A binder for this site on a 2Fe-2S ferredoxin-type domain-containing protein from Eubacteriales had to cover aliphatic and aromatic side chains spread over helices, strands and loops. It also had to accommodate the charged groups and backbone amides among them, which are costly to take out of water without a new partner. A series of nanobody (VHH) variants was compared on this surface. All structures and binding effects described here were computed, and only experiments could confirm them.

The target sequence was: MLIECPANTRLQDYLLQNDIHILTACGGRGNCAKCVVRIIKGHATVNTMDQIWFSEEQLLAGYRLGCHVYAKEPLTVEIPN

The starting nanobody was: EVQLLESGGGEVQPGGSLRLSCAASGFSVSTYLMSWYRQAPGKQREWVSTILPSGTLYYAESVKGRFTISRDNAKNTLYLQMSSLRAEDTAVYYCAAQQRASGPNFEDFLNIEIYWGQGTLVTVKP

A model of the two together, with the target as the first chain:
């Protein structure tokens, strides 16, 4: 599923507003593996936790922990079904 | 069965040192992504440090230069050497273990389990 996240928006908040609950399990409880998303278009910063969870190849493919994604610019994001 | 047992917590004065241990069974610490987390009273659990199977080390900015993560593969044990302790380091410290996803699909990530120990309390007195 593809979603367009507007600029200056926490991805987690935007998904919740759109009734997408995949990221809520990740609210700082250490279950971040369930919040994986893929950035298709736009720039999402690679955080230390992203470096821990993902290989370099997966990071280049756009994989991120969605609970830590902040859209400084509009993002096109792939969400797991 | 994966089991993790933390030990080494206690009371210490500011500027003091402690070494935490996490004895693991049911897997090899050398093949899992091994981490320390901590949870202060009334706060969310926060990440502290990770050692990858490759030996690459990561630290939260708040502990960098003061804490050292290591492992002893022969004893199957993870360690956290804490020094220059501060009041804000007071927390229950948890050991965690997980595998990395090896495949390219979302399903490979969603099936990863994180295993937790029961925690060990560190108190830094004022």
């Amino acid at each position: 599923m593809l979603i367009e996240c507007p600029a200056n928006t926490r991805l987690q908040d935007y998904l919740l507003q759109n009734d997408i609950h995949i990221l809520t399990a990740c609210g700082g409880r250490g279950n971040c593996a369930k919040c994986v998303v893929r950035i298709i278009k736009g720039h999402a910063t690679v955080n230390t936790m992203d470096q821990i969870w993902f290989s370099e190849e997966q990071l280049l493919a756009g994989y991120r922990l969605g609970c830590h994604v902040y859209a400084k610019e509009p993002l096109t994001v792939e969400i797991p079904n | 069965e994966v089991q993790l047992l933390e030990s080494g917590g206690g009371e210490v004065q500011p500027g003091g040192s402690l070494r935490l241990s996490c004895a693991a069974s049911g897997f090899s610490v050398s093949t899992y992504l091994m981490s320390w987390y901590r949870q202060a009273p009334g706060k969310q659990r926060e990440w502290v440090s990770t050692i990858l199977p490759s030996g690459t080390l990561y630290y939260a900015e708040s502990v960098k230069g003061r804490f050292t993560i290591s492992r002893d593969n022969a004893k199957n044990t993870l360690y956290l050497q804490m020094s220059s302790l501060r009041a804000e380091d007071t927390a229950v410290y948890y050991c965690a273990a997980q595998q990395r996803a090896s495949g390219p699909n979302f399903e490979d990530f969603l099936n990863i389990e994180i295993y937790w120990g029961q925690g060990t309390l560190v108190t830094v007195k004022p």

Residues were numbered sequentially along each chain, without an antibody numbering scheme. In the starting model, the binder's Leu33 (CDR1), Trp47 (framework), Thr50 and Tyr58 (both CDR2) gathered around the target's helical Ile52, while CDR3 extended from the adjacent target Trp53 to the strands bearing Val36 and Tyr63. Each variant was made from, and compared with, the best design so far, termed the incumbent.

Phe106→Leu, in CDR3, left predicted binding about the same. The phenylalanine had rested against target Val36, Val37, Arg38, Tyr63, Glu78 and Pro80, and leucine retained these partners while adding Ile79. Elsewhere, binder Glu107 gained a hydrogen bond to the backbone of target Asn81, and binder Phe109 lost contact with target Gln58. A branched aliphatic side chain apparently served as well as a ring, but the starting design remained the incumbent.

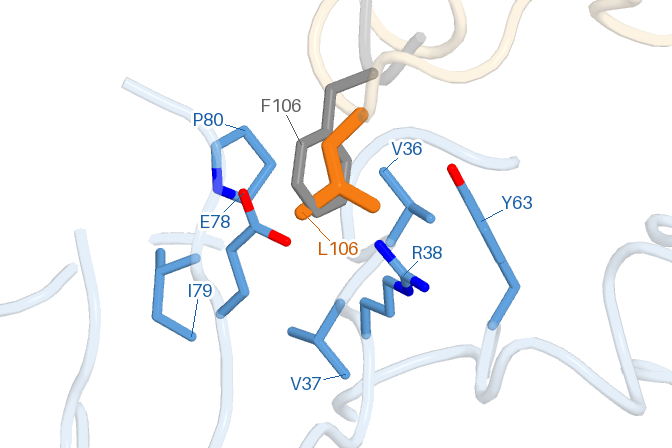
Phe106→Leu is shown with the old side chain in gray, the new one in orange, and target Val36, Val37, Arg38, Tyr63 and Glu78 to Pro80 in blue. Here and below, any dashes link polar atoms that lie close in one sampled model; the text follows the consensus of the predictions, so the two can differ.

Arg100→Lys, also in CDR3, came out level in the prediction and was not retained. Arginine had lain against target Trp53 and hydrogen-bonded to the backbone of Gln51 and Ile52. Lysine lost only the Gln51 bond, suggesting that another long, cationic donor could fill much the same role.

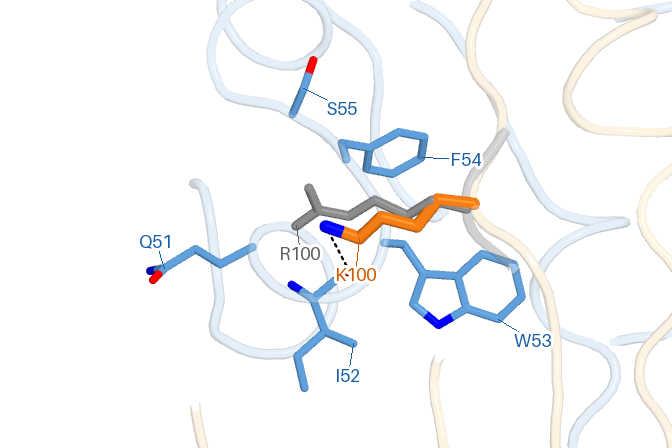
Arg100→Lys is shown beside target Gln51 to Ser55.

No appreciable change in binding was predicted for Phe109→Ile, which was set aside. Isoleucine reached the same target residues as the CDR3 phenylalanine, namely Val36, Phe54, Gln58 and Tyr63, so this largely hydrophobic patch did not seem to require aromatic stacking. Binder Leu110 gained contact with target Val36, while binder Trp47 parted from target Thr48.

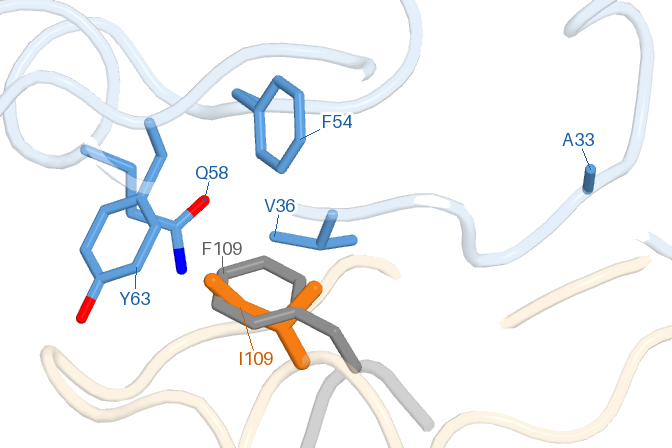
Phe109→Ile is shown among target Ala33, Val36, Phe54, Gln58 and Tyr63.

The Leu110→Phe variant was expected to bind about as well as the incumbent. Leucine at this CDR3 position had touched target Lys34, and the larger ring extended to Pro80 as well. The extra loop contact brought no evident advantage, and leucine stayed.

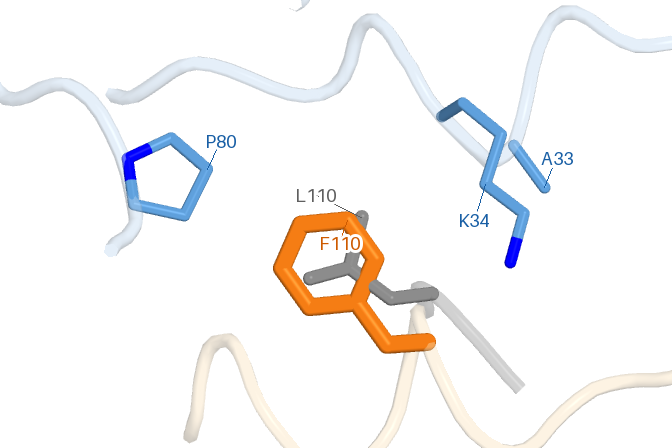
Leu110→Phe is shown near target Ala33, Lys34 and Pro80.

Arg100→Ser/Phe109→Tyr was predicted to destabilize the complex greatly and was rejected. The variant could not be placed reliably, so only the former contacts offered an explanation. Serine was probably too short to reproduce arginine's bonds to the backbone of target Gln51 and Ile52, and tyrosine may have brought a hydroxyl into the apolar surroundings of target Val36 and Phe54. The contributions of the two substitutions could not be separated.

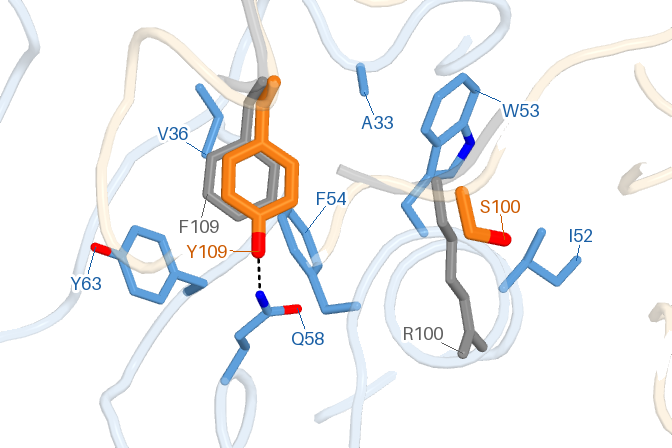
Arg100→Ser/Phe109→Tyr is shown with target residues including Val36, Ile52, Trp53, Phe54 and Tyr63.

Phe106→Gly came out behind the incumbent in the prediction. No dependable binding geometry emerged, but glycine removed the entire side chain that had spanned the target surface between Val36, Tyr63 and Pro80. Lost hydrophobic burial was a likely cause, perhaps compounded by a more flexible CDR3 backbone.

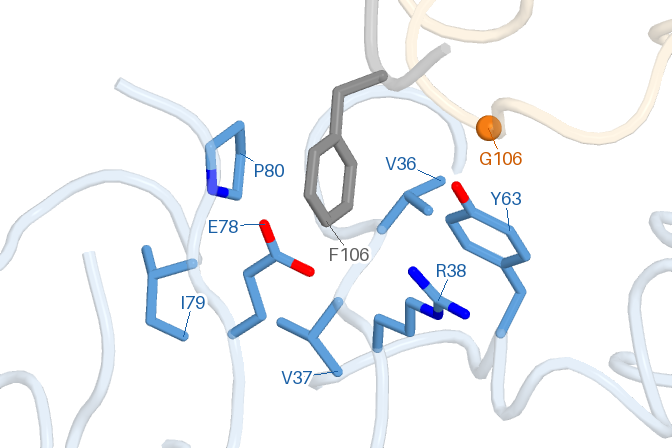
Phe106→Gly is laid onto the earlier design's pose, beside target Val36 to Arg38, Tyr63 and Glu78 to Pro80.

Phe106→Ala/Ile114→Phe was predicted to impair binding, and neither substitution was kept. It reduced the ring facing the target's strands to a methyl group and enlarged a CDR3 residue that had contacted target Trp53. With the new arrangement uncertain, this variant alone could not show which change was responsible.

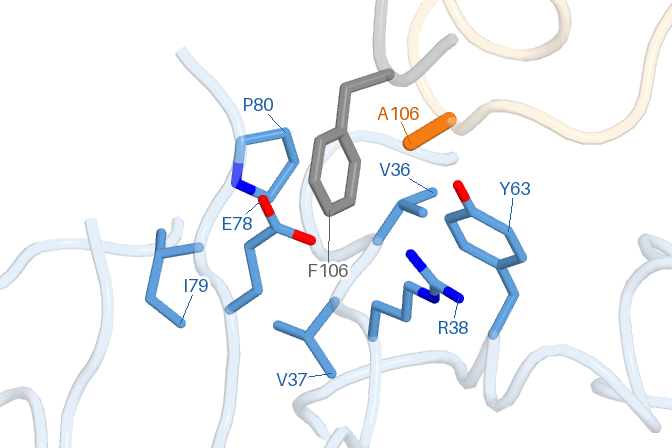
The Phe106→Ala substitution of this pair is shown against target Val36 to Arg38, Tyr63 and Glu78 to Pro80.

With Gln98→Ile, the predicted stability of the complex was essentially unchanged. Both side chains at this CDR3 position lay against target Trp53, although binder Arg100 lost its hydrogen bond to the backbone of target Gln51 in the variant. Making the position apolar was evidently insufficient for a gain, and the incumbent stood.

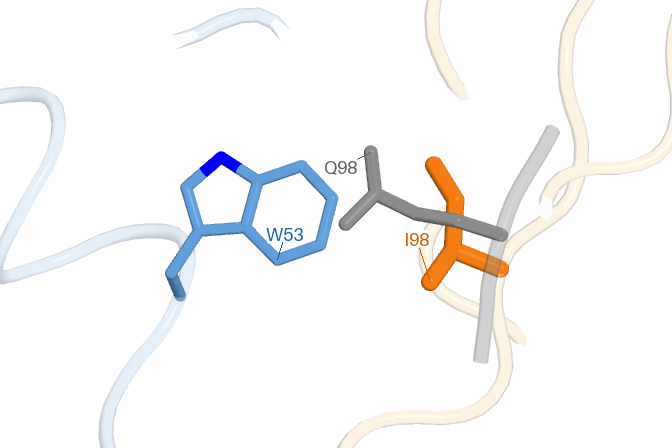
Gln98→Ile is shown next to target Trp53.

Phe106→Ala on its own was expected to give a weaker binder and was discarded. Its contacts could not be assigned with confidence, but the result showed that this truncation could have accounted for the setback of the earlier pair. Since leucine had been tolerated and both glycine and alanine had not, the target surface around Val36 and Tyr63 appeared to need hydrophobic bulk.

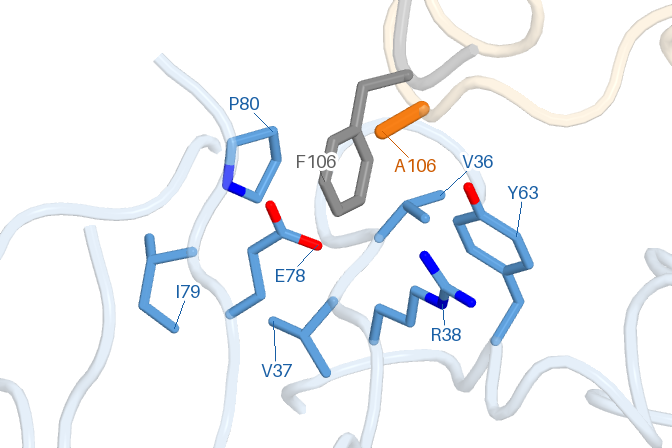
Phe106→Ala alone is shown facing target Val36 to Arg38, Tyr63 and Glu78 to Pro80.

Phe109→Leu came out neither ahead nor behind in the prediction and was not adopted. Leucine preserved the contacts with target Val36, Phe54 and Tyr63 but no longer reached Gln58. Together with the isoleucine variant, this suggested that covering the apolar part of the patch mattered more than exact shape.

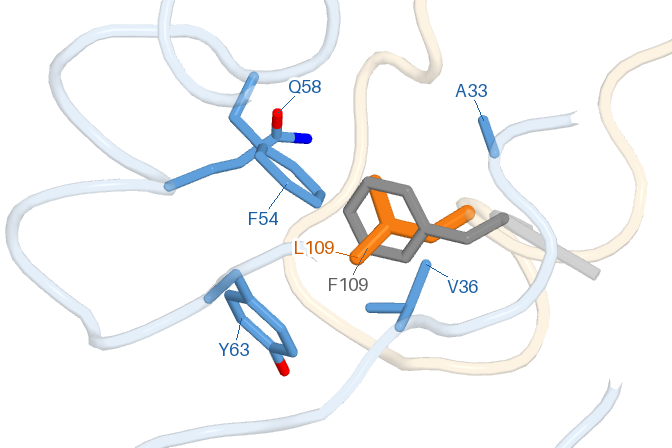
Phe109→Leu is shown with target Ala33, Val36, Phe54, Gln58 and Tyr63.

Ile114→Trp had little predicted effect on binding. The indole maintained isoleucine's contact with target Trp53 and added the loop residue Cys32, while binder Trp47 lost target Thr48. There seemed to be room for a large ring here but no net reward, so isoleucine remained.

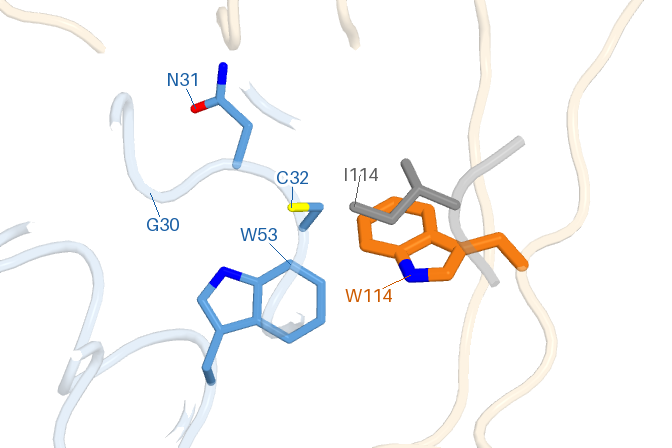
Ile114→Trp is shown alongside target Gly30, Asn31, Cys32 and Trp53.

Arg100→Asp was predicted to destabilize the complex, leaving the starting design as the incumbent. The model gave no trustworthy placement for this variant. Unlike arginine or lysine, a short carboxylate could neither donate hydrogen bonds to the target backbone around Ile52 nor lay much hydrocarbon along Trp53, which plausibly explained the loss.

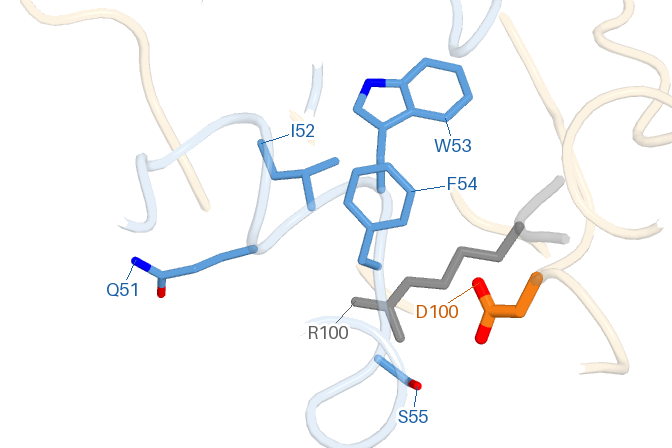
Arg100→Asp is shown near target Gln51 to Ser55.

Leu33→Ile/Pro104→Leu was predicted to improve binding and became the incumbent. In CDR3, leucine preserved proline's backbone hydrogen bond to target Tyr63 and added contacts with the helical Glu57 and Gln58. In CDR1, isoleucine only grazed target Ile52, against which leucine had sat more closely. Binder Tyr58 also gained a hydrogen bond to target Gln51, and binder Arg100 reached target Ser55. The wider coverage at position 104 offered a plausible explanation, but neither substitution was tested alone.

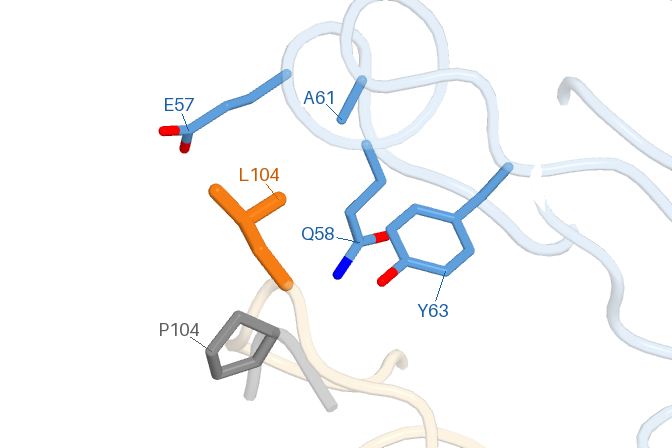
Pro104→Leu is shown with target Glu57, Gln58, Ala61 and Tyr63.

Asn105→Ser was on a par with the new incumbent in the prediction and was not carried forward. Both asparagine and serine made only marginal contact with target Tyr63, so exchanging these small polar residues in CDR3 altered little of the interface.

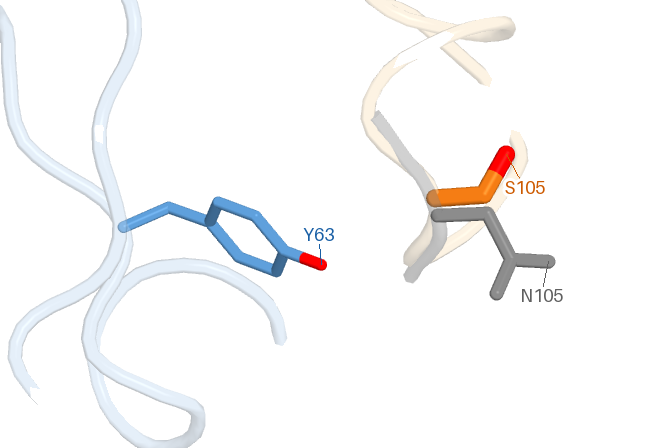
Asn105→Ser is shown beside target Tyr63.

Thr50→Ile, in CDR2, left expected binding much as it was. Either side chain contacted target Ile52, but the surroundings shifted. Binder Ile33 reached target Trp53, and the backbone of binder Phe109 hydrogen-bonded to target Lys34. Meanwhile, binder Trp47 lost target Ile52, and binder Tyr58 lost both its packing and its hydrogen bond with target Gln51. These changes may have cancelled out, and threonine was kept.

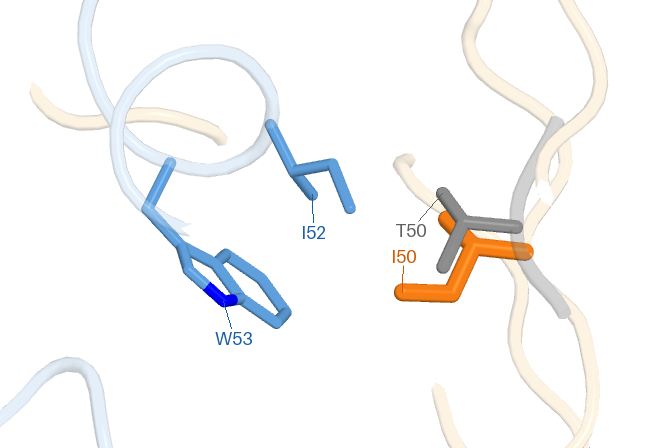
Thr50→Ile is shown next to target Ile52 and Trp53.

Gln98→Phe was predicted to stabilize the complex and was incorporated into the incumbent. Whereas glutamine had contacted only target Trp53, phenylalanine covered both Ile52 and Trp53, and binder Ile112 also came to rest against that tryptophan. Isoleucine at position 98 had made no difference, albeit in the starting background, so the reach and flat face of the ring probably mattered beyond hydrophobicity alone.

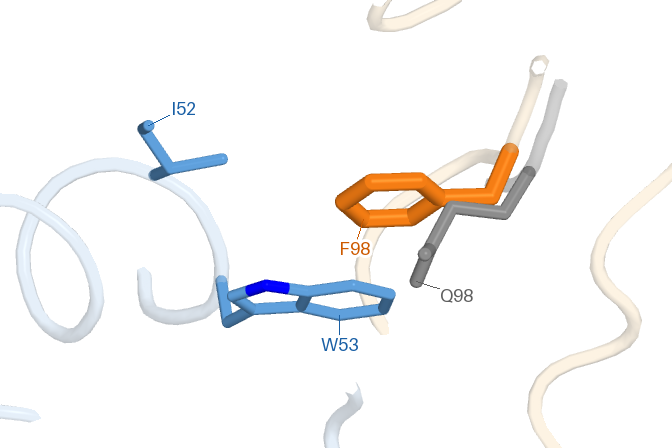
Gln98→Phe is shown against target Ile52 and Trp53.

Leu104→Phe came out ahead in the prediction and was carried forward. The ring retained leucine's contacts with target Glu57, Gln58 and Tyr63 and extended to Ala61, while the backbone hydrogen bond to Tyr63 persisted. In the framework, binder Tyr37 gained contact with target Gly30 as binder Gln44 lost target Arg29. The larger side chain presumably buried more of the helix, including the methyl group of the alanine.

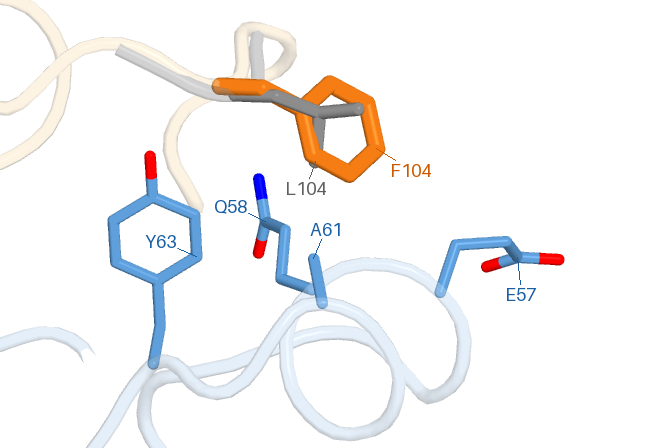
Leu104→Phe is shown among target Glu57, Gln58, Ala61 and Tyr63.

Ser102→Leu was predicted neither to improve nor to impair binding, and the incumbent was unchanged. Serine at this CDR3 position had merely brushed target Gln58, and leucine did no more. The added hydrocarbon apparently found little surface to bury.

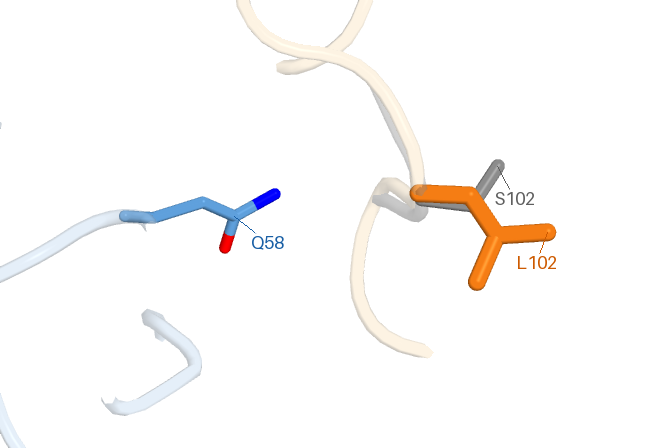
Ser102→Leu is shown near target Gln58.

The best design overall carried Leu33→Ile/Gln98→Phe/Pro104→Phe. Its interface was modelled with confidence, and it was expected to be a much stronger binder than the starting nanobody.

Its sequence was: EVQLLESGGGEVQPGGSLRLSCAASGFSVSTYIMSWYRQAPGKQREWVSTILPSGTLYYAESVKGRFTISRDNAKNTLYLQMSSLRAEDTAVYYCAAFQRASGFNFEDFLNIEIYWGQGTLVTVKP

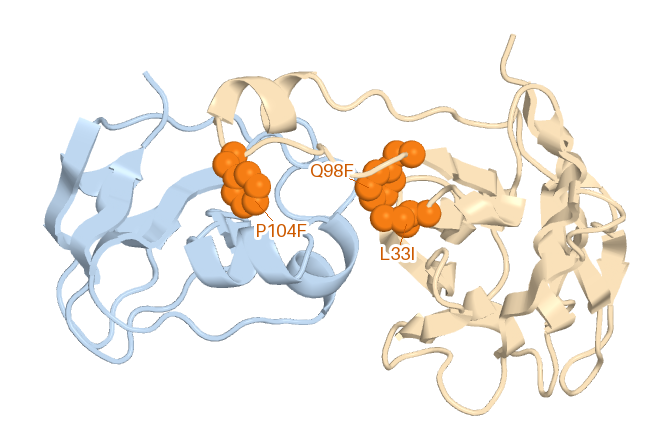
The whole final complex is shown with the target in pale blue, the binder in pale orange, and the side chains that differ from the start as orange spheres.

Taken together, the predictions favored a binder whose CDR3 laid large hydrophobic side chains across the target's helices and strands. Phenylalanine was preferred at binder position 98, over target Ile52 and Trp53, and at position 104, along target Glu57, Gln58, Ala61 and Tyr63. Binder position 106 called for the bulk of phenylalanine or leucine, and position 109 accepted phenylalanine, leucine or isoleucine. Position 100 was best served by a long cationic donor, arginine or lysine, directed at the target backbone around Ile52. Binder Ile33, Trp47, Thr50 and Tyr58 completed the enclosure of that residue. The predictions argued against glycine or alanine at 106, aspartate at 100, and serine at 100 combined with tyrosine at 109, and they offered no reward for the larger hydrophobic residues tried at 50, 102, 110 and 114.